# Nanobody variants against a Lactobacillales phage protein

The target is a phage protein from Lactobacillales, possibly a single domain of it: MDREEFETYLNANSRVVAVFRSQALAYQHSKNRQRAASKRWSETAVASAVDKMVSQFIDNIYDKLKNNVKESKLNPYESWVSFIESNEVVDNLEDTVAEIGFDAY

The starting nanobody, numbered sequentially along its chain: QVQLVETGGGLVQPGGSLRLSCTASGFTFSSSNMHWVRQAPGKGLEWLSGIFRFLSLIFYADSVKGRFTISRDNAKNTLYLQMNSLQPDDTAVYFCAKGSAFGGPSSADYWGQGTQVTVSS

In silico complex, binder last:
Amino acid sequence: MDREEFETYLNANSRVVAVFRSQALAYQHSKNRQRAASKRWSETAVASAVDKMVSQFIDNIYDKLKNNVKESKLNPYESWVSFIESNEVVDNLEDTVAEIGFDAY
Amino acid sequence: QVQLVETGGGLVQPGGSLRLSCTASGFTFSSSNMHWVRQAPGKGLEWLSGIFRFLSLIFYADSVKGRFTISRDNAKNTLYLQMNSLQPDDTAVYFCAKGSAFGGPSSADYWGQGTQVTVSS
């Protein structure tokens, strides 16, 4: 499973990315409200910053999983699915994003 | 009884470095999510970083990314925060926090008493 397949898998099989995006958006809106009116970001700039945070979040998880998955040359995608299912990766990621505290401040 | 004790704060000049320690007891440290949070004078709490039991995932707030490094030593039940390139805006009381399986840092089960960091020119 490559980086883009992994993102597609997460979006199809969990709310992990959607929850993180919601938290990142709340965080960026809070920061933008604290900016002086003359320095305030447009909606497009806020959305771009959120997209970057989401991309970095997925990259971080993918790199950790890639270091732990024993990928088969014959069945690389199925190797990843087997690892994700047997290690409850989705459930653990959902618990993790619930504890990220961006919107607590 | 869960207990968290922060140490290593102090007075430092801008551009300086400090290493904070948080000694934990009363729970299974290695299987807990741990966080650093700070409170500047007259401000709300600011989450800085977390280290998570799952895959040892580490996340940072944008305000400290690249300058601060979270780590832990499970043999010593100790959480660390290495703080580099400190600026006056980093002046705050720094707390470590234990997360629960059902809550984020804002609903952390326990907090330490904190350690004061003062960055002054």

Every structure and every effect on binding described here comes from computation, not from an experiment.

## Design 1: A101G

With A101G, predicted binding goes up. In the binder's CDR3 loop, Ala101 only grazes the target's Asp95 and Glu99, whereas Gly101 forms a backbone hydrogen bond to Glu99. Removing the methyl group probably gives the backbone the room or flexibility to reach this acidic residue. The variant becomes the parent sequence, the best so far and the base for further swaps.

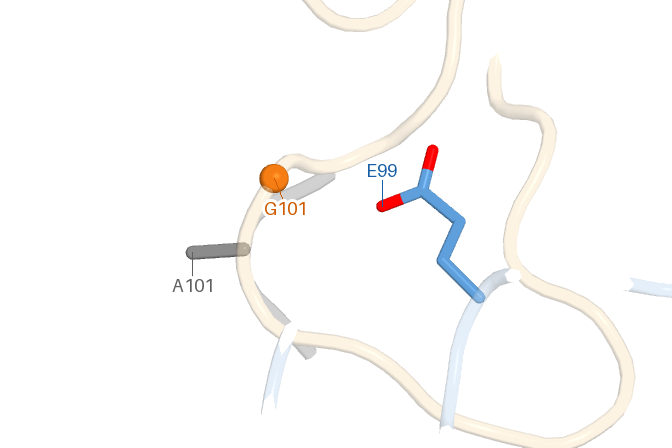
A101G beside target Glu99, with the old side chain in gray, the new residue in orange and the target in blue. Dashes in these pictures mark polar contacts in a single prediction; the text goes by what most predictions agree on, which may be fewer bonds.

## Design 2: N33S

Carrying N33S, the binder is predicted to attach far less firmly than the parent sequence. Asn33, in CDR1, lies against the target's Glu99 and hydrogen-bonds to it. With serine, the binder cannot be placed reliably on the target. Serine can also donate a hydrogen bond, but it may be too short to reach from here. Asn33 stays.

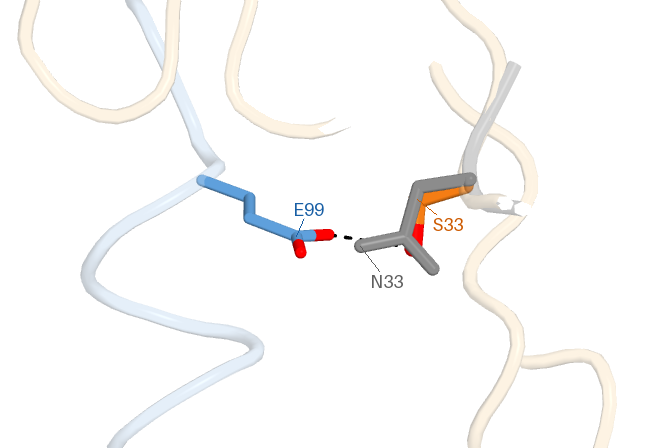
N33S with the target's Glu99.

## Design 3: F52L/L55I

The call for F52L/L55I is that computed binding falls sharply. In the parent sequence's CDR2, Phe52 rests on the target's Thr96, Glu99 and Ile100, while Leu55 meets target Lys64 and Leu65. The variant has no dependable binding arrangement. Both swaps preserve hydrophobic character, which suggests that shape matters, but this design cannot separate their effects. Neither is kept.

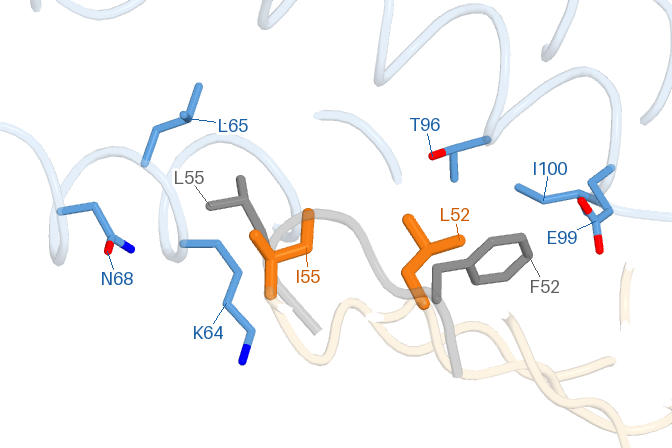
F52L/L55I laid onto the parent's pose, with target Lys64, Leu65, Asn68, Thr96, Glu99 and Ile100.

## Design 4: F52L

The prediction for F52L alone is a large loss. With the ring that covers target Thr96, Glu99 and Ile100 gone, the complex is again uncertain, so this swap is damaging even without L55I. Leucine is smaller and lacks a flat face, and it probably cannot fill the same space. Phe52 stays.

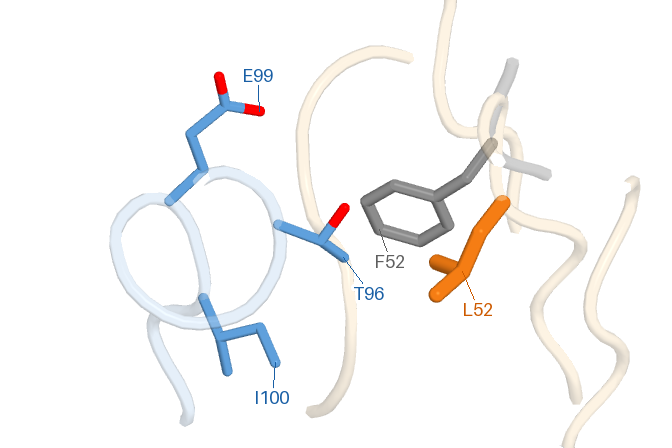
F52L with the target's Thr96, Glu99 and Ile100.

## Design 5: F54E

In the modelled complex, the F54E variant binds far less favorably than the parent sequence. Phe54 of CDR2 covers Val89, Asn92 and Leu93 on a helical stretch of the target, and with glutamate no convincing placement emerges. A carboxylate on this largely nonpolar patch would have to shed water with little compensation, a likely reason for the loss. The swap is dropped.

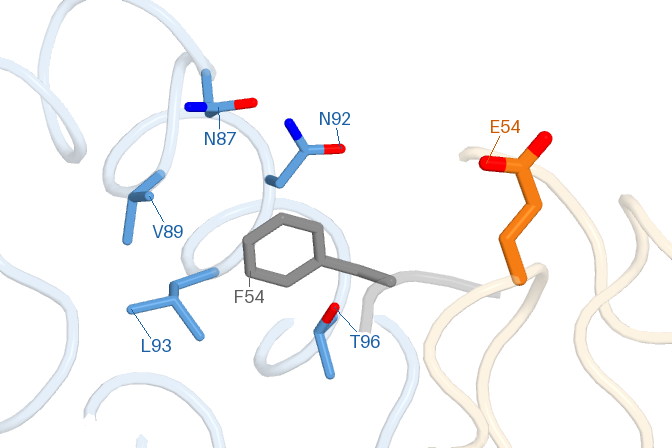
F54E laid onto the parent's pose, with target Asn87, Val89, Asn92, Leu93 and Thr96.

## Design 6: F102L/S106R

With F102L/S106R, predicted binding rises. Both positions lie in CDR3. In the parent sequence, Phe102 only brushes the target's Glu99 and Ser106 has no lasting partner on the target. Afterwards, neither Leu102 nor Arg106 makes a consistent contact. The contacts therefore do not explain the gain, and neither swap can be credited alone. Both enter the parent sequence.

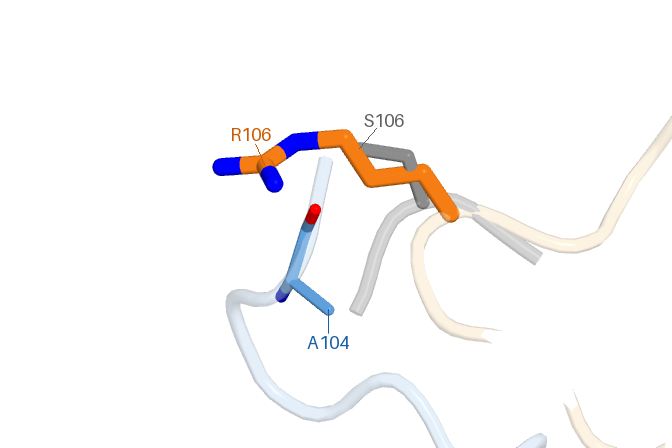
The S106R swap with the target's Ala104.

## Design 7: L57Q

Carrying L57Q, the binder is expected to hold the target less firmly. Leu57, in CDR2, sits against target Ile61 and Lys64, while glutamine only skims these and nearby residues.

The interface also shifts. Binder Arg53 gains a salt bridge to target Asp95, binder Leu55 a backbone hydrogen bond to Lys64, and binder Pro105 a contact with Glu99. Meanwhile, the binder's Ile58, Ser63 and Lys65 lose hydrogen bonds to the target's Asn60, Tyr27 and Gln56, respectively. The new interactions apparently do not repay these losses and the looser hydrophobic fit, so Leu57 stays.

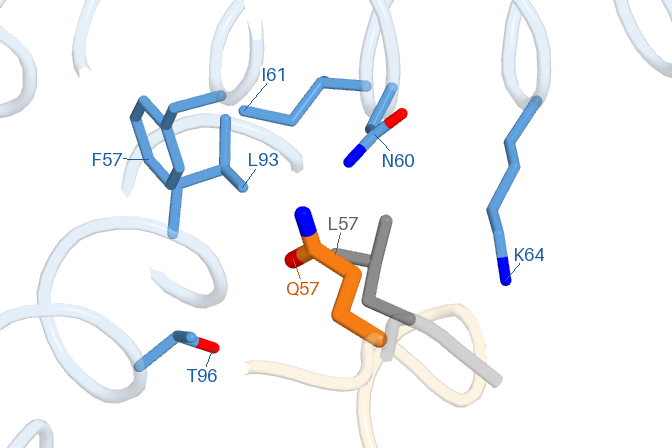
L57Q among the target's Phe57, Asn60, Ile61, Lys64, Leu93 and Thr96.

## Design 8: L55Q/I58S

For L55Q/I58S, the call is a steep drop in predicted binding. In CDR2, Leu55 leans on target Lys64 and Leu65, and the Ile58 backbone hydrogen-bonds to target Asn60. The variant yields no trustworthy complex. Glutamine may suit the leucine's nonpolar seat poorly, and serine could in principle keep the backbone bond yet loosen the loop. Either could be responsible, and both are set aside.

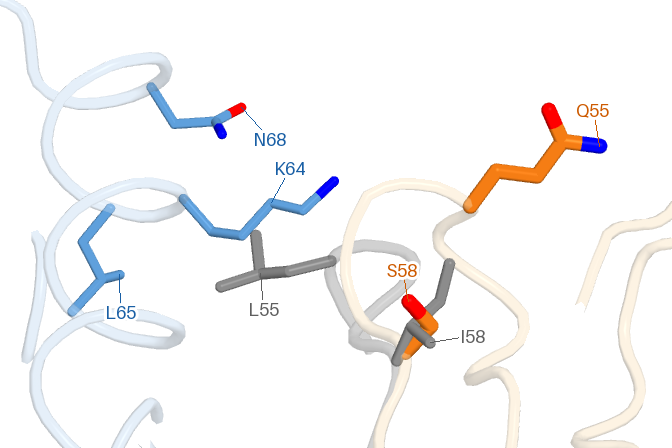
L55Q/I58S laid onto the parent's pose, with target Lys64, Leu65 and Asn68.

## Design 9: S100D/R106E

The computed verdict on S100D/R106E is a loss. Ser100 of CDR3 makes a backbone hydrogen bond to target Glu99, which Asp100 hardly reaches. Binder position 106 has no stable contact as either arginine or glutamate. Both swaps make the loop more negative near an acidic part of the target, so repulsion is plausible, though their shares are unknown. The parent sequence is unchanged.

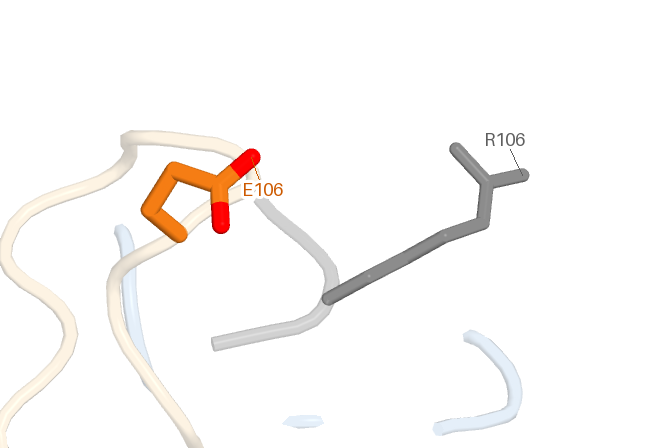
The R106E swap, with the old binder laid onto the new pose and no target residue near enough to draw.

## Design 10: F52V/F54K

When modelled with the target, the F52V/F54K variant binds much less favorably than the parent sequence. It gives up the ring over target Thr96, Glu99 and Ile100 along with the ring over Val89, Asn92 and Leu93, and it finds no well-defined position. This agrees with the single swaps, in which a smaller side chain at 52 and a charge at 54 are each costly. Both phenylalanines stay.

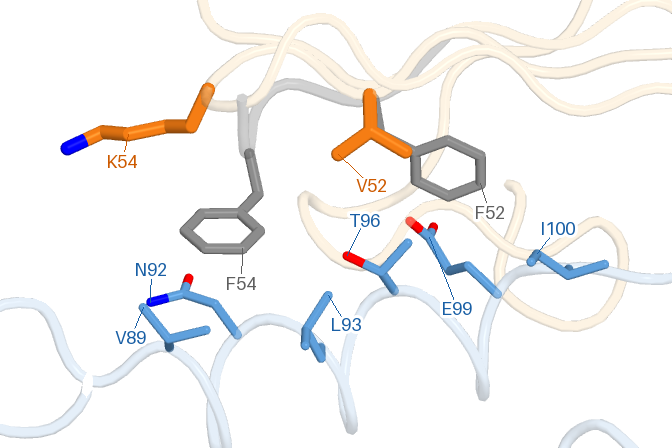
F52V/F54K laid onto the parent's pose, with target Val89, Asn92, Leu93, Thr96, Glu99 and Ile100.

## Design 11: F59I

With F59I, predicted binding stays about level. Isoleucine at this CDR2 position meets target Phe57 and Ile100 just as phenylalanine does, and the binder's framework Asp62 picks up a contact with target Met53. Unlike position 52, this site seems to accept hydrophobic bulk without a ring. With no clear gain, the parent sequence keeps Phe59.

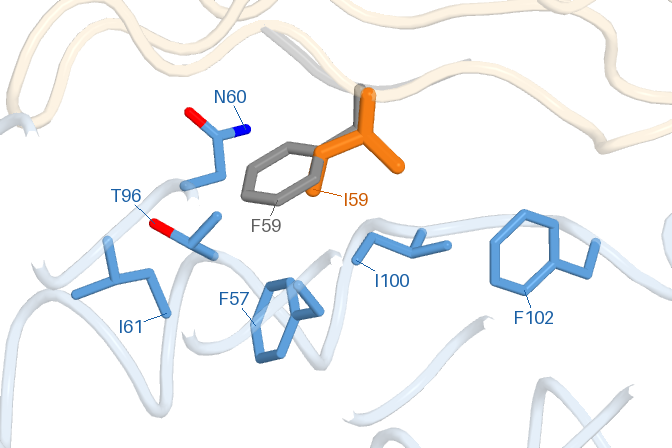
F59I with the target's Phe57, Asn60, Ile61, Thr96, Ile100 and Phe102.

## Design 12: L55K

Carrying L55K, the binder is predicted to attach much more weakly. Leu55 lies against target Lys64 and Leu65, and the lysine variant cannot be positioned with any certainty. The target's lysine has a hydrocarbon stem that a leucine can rest on. A second lysine would bring like charges together and put a charge near Leu65, which may explain the loss. The swap is dropped.

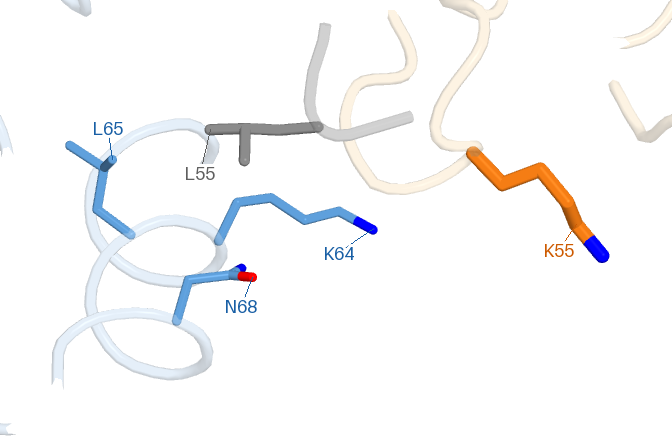
L55K laid onto the parent's pose, with target Lys64, Leu65 and Asn68.

## Design 13: L55I

The call for L55I alone is that computed binding is far lower. Isoleucine still contacts target Lys64 and Leu65, but elsewhere binder Trp47 loses touch with target Ile100, and binder Ser63 loses its backbone hydrogen bond to target Tyr27. Isoleucine branches closer to the backbone than leucine and may nudge the binder out of alignment, although the contacts do not fully explain so large a drop. Each half of F52L/L55I is thus harmful alone, and Leu55 stays.

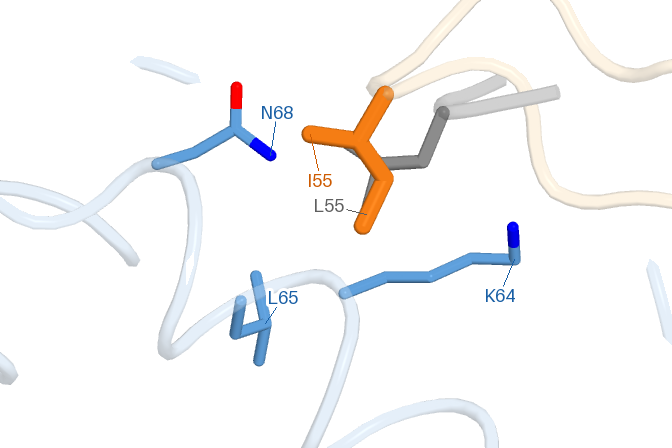
L55I with the target's Lys64, Leu65 and Asn68.

## Design 14: G104P

The prediction for G104P is a gain. Gly104 in CDR3 makes only glancing contact with target Ala98 and Glu99, whereas proline settles against the target's Glu99, Gly101 and Ala104, where a helix gives way to a loop. Binder Pro105 adds a backbone hydrogen bond to target Tyr105, and binder Asp62 now meets target Lys31. In exchange, binder Leu57 and Ser63 lose their links to target Lys64 and Tyr27, respectively.

Proline supplies nonpolar surface and restricts the backbone, so it may both fill a gap and steady CDR3. G104P joins the parent sequence.

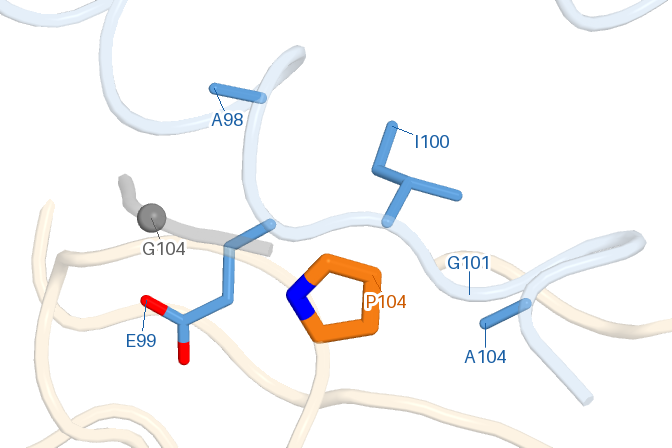
G104P, with the old binder laid onto the new pose, beside target Ala98, Glu99, Ile100, Gly101 and Ala104.

## Design 15: S56D/L57G

In the modelled complex, the S56D/L57G variant binds far less favorably than the parent sequence. In CDR2, Asp56 forms a backbone hydrogen bond to target Lys64, which Ser56 only grazes. However, Gly57 merely brushes Lys64 and gives up leucine's fit against target Asn60 and Ile61, while binder Asp62 parts from target Lys31. Losing the leucine is a plausible cause, given L57Q, but the aspartate may contribute too. Neither swap is kept.

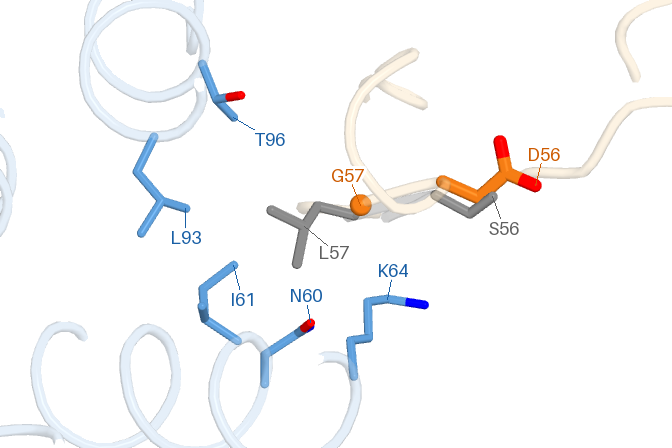
S56D/L57G with the target's Asn60, Ile61, Lys64, Leu93 and Thr96.

## Design 16: G101I

With G101I, predicted binding drops steeply. The backbone hydrogen bond from binder Gly101 to target Glu99 disappears, and isoleucine finds no lasting contact in its place. Binder Pro104 also leaves Glu99 and binder Asp62 leaves target Lys31, although binder Leu57 regains target Lys64. Since alanine and isoleucine both trail glycine, a side chain here probably obstructs the loop's close approach. Gly101 stays.

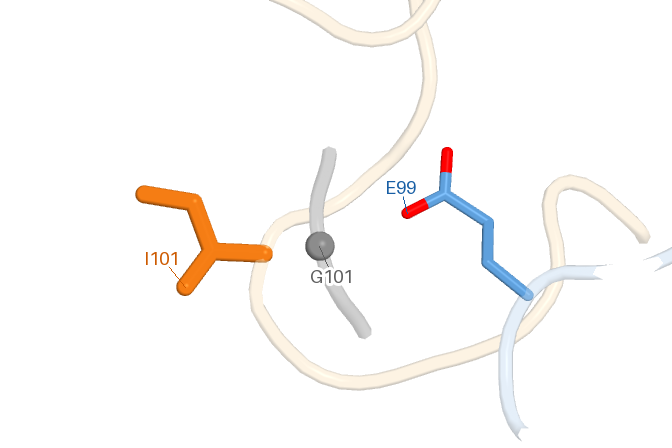
G101I with the target's Glu99.

## Design 17: F54S/R106F

Carrying F54S/R106F, the binder is expected to attach far less firmly. Serine removes the CDR2 ring that covers target Val89, Asn92 and Leu93, while the replaced Arg106 in CDR3 has no regular target partner. No reliable complex emerges. The earlier result for F54E makes F54S the likelier cause, but this pair does not isolate it. Both swaps are dropped.

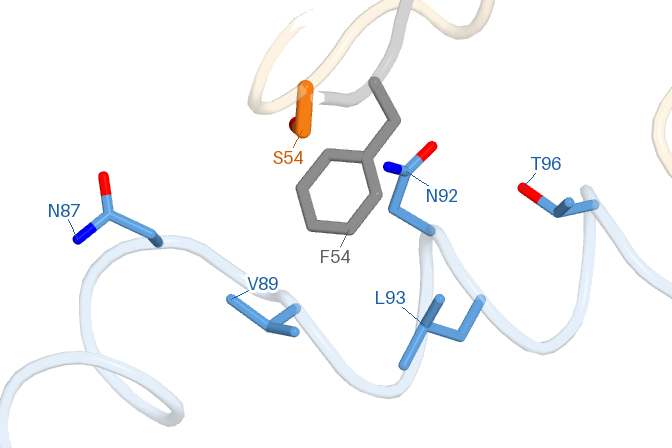
The F54S swap with the target's Asn87, Val89, Asn92, Leu93 and Thr96.

## The final sequence: A101G/F102L/G104P/S106R

Design 14 is the best of the series. Its predicted binding is far better than the starting nanobody's, its interface is modelled with confidence, and all its swaps lie in CDR3.

Final sequence: QVQLVETGGGLVQPGGSLRLSCTASGFTFSSSNMHWVRQAPGKGLEWLSGIFRFLSLIFYADSVKGRFTISRDNAKNTLYLQMNSLQPDDTAVYFCAKGSGLGPPRSADYWGQGTQVTVSS

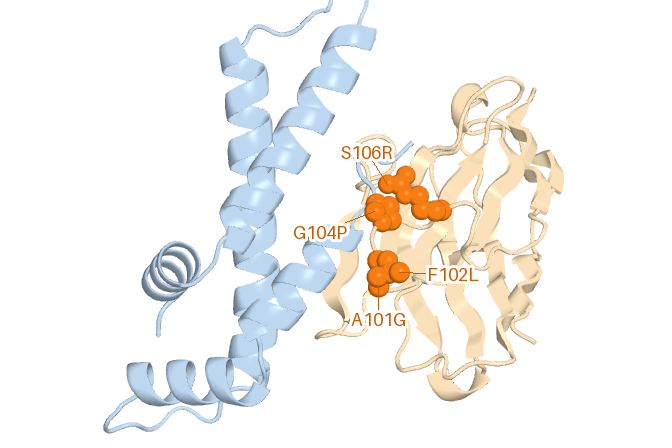
The whole final complex, with the target in pale blue, the binder in pale orange and the side chains that differ from the start as orange spheres.

## What this target wants from a binder

The predictions favor a hydrophobic CDR2 fitted closely to the target's helices. Binder Phe52 covers target Thr96, Glu99 and Ile100, and binder Phe54 covers Val89, Asn92 and Leu93. Leucine is preferred at binder position 55, against target Lys64 and Leu65, and at 57, against Asn60 and Ile61. Position 59 accepts either phenylalanine or isoleucine.

They also favor hydrogen bonds around the target's Glu99, supplied in the final design by binder Asn33, His35 and the Gly101 backbone. CDR3 does best with glycine at 101 and proline at 104, while Leu102 and Arg106 help as a pair for reasons the contacts leave open.

The framework takes part too, though no swap tests it. Binder Val37, Leu45 and Trp47 gather around target Tyr105, and binder Asp62 forms a salt bridge with target Lys31.

The predictions argue against shrinking the ring at binder position 52, putting charged or polar side chains at 54, 55 or 57, shortening Asn33, adding bulk at 101, and making 100 and 106 acidic together. Even isoleucine for leucine at 55 is costly, so a side chain must match this surface in shape as well as in chemistry.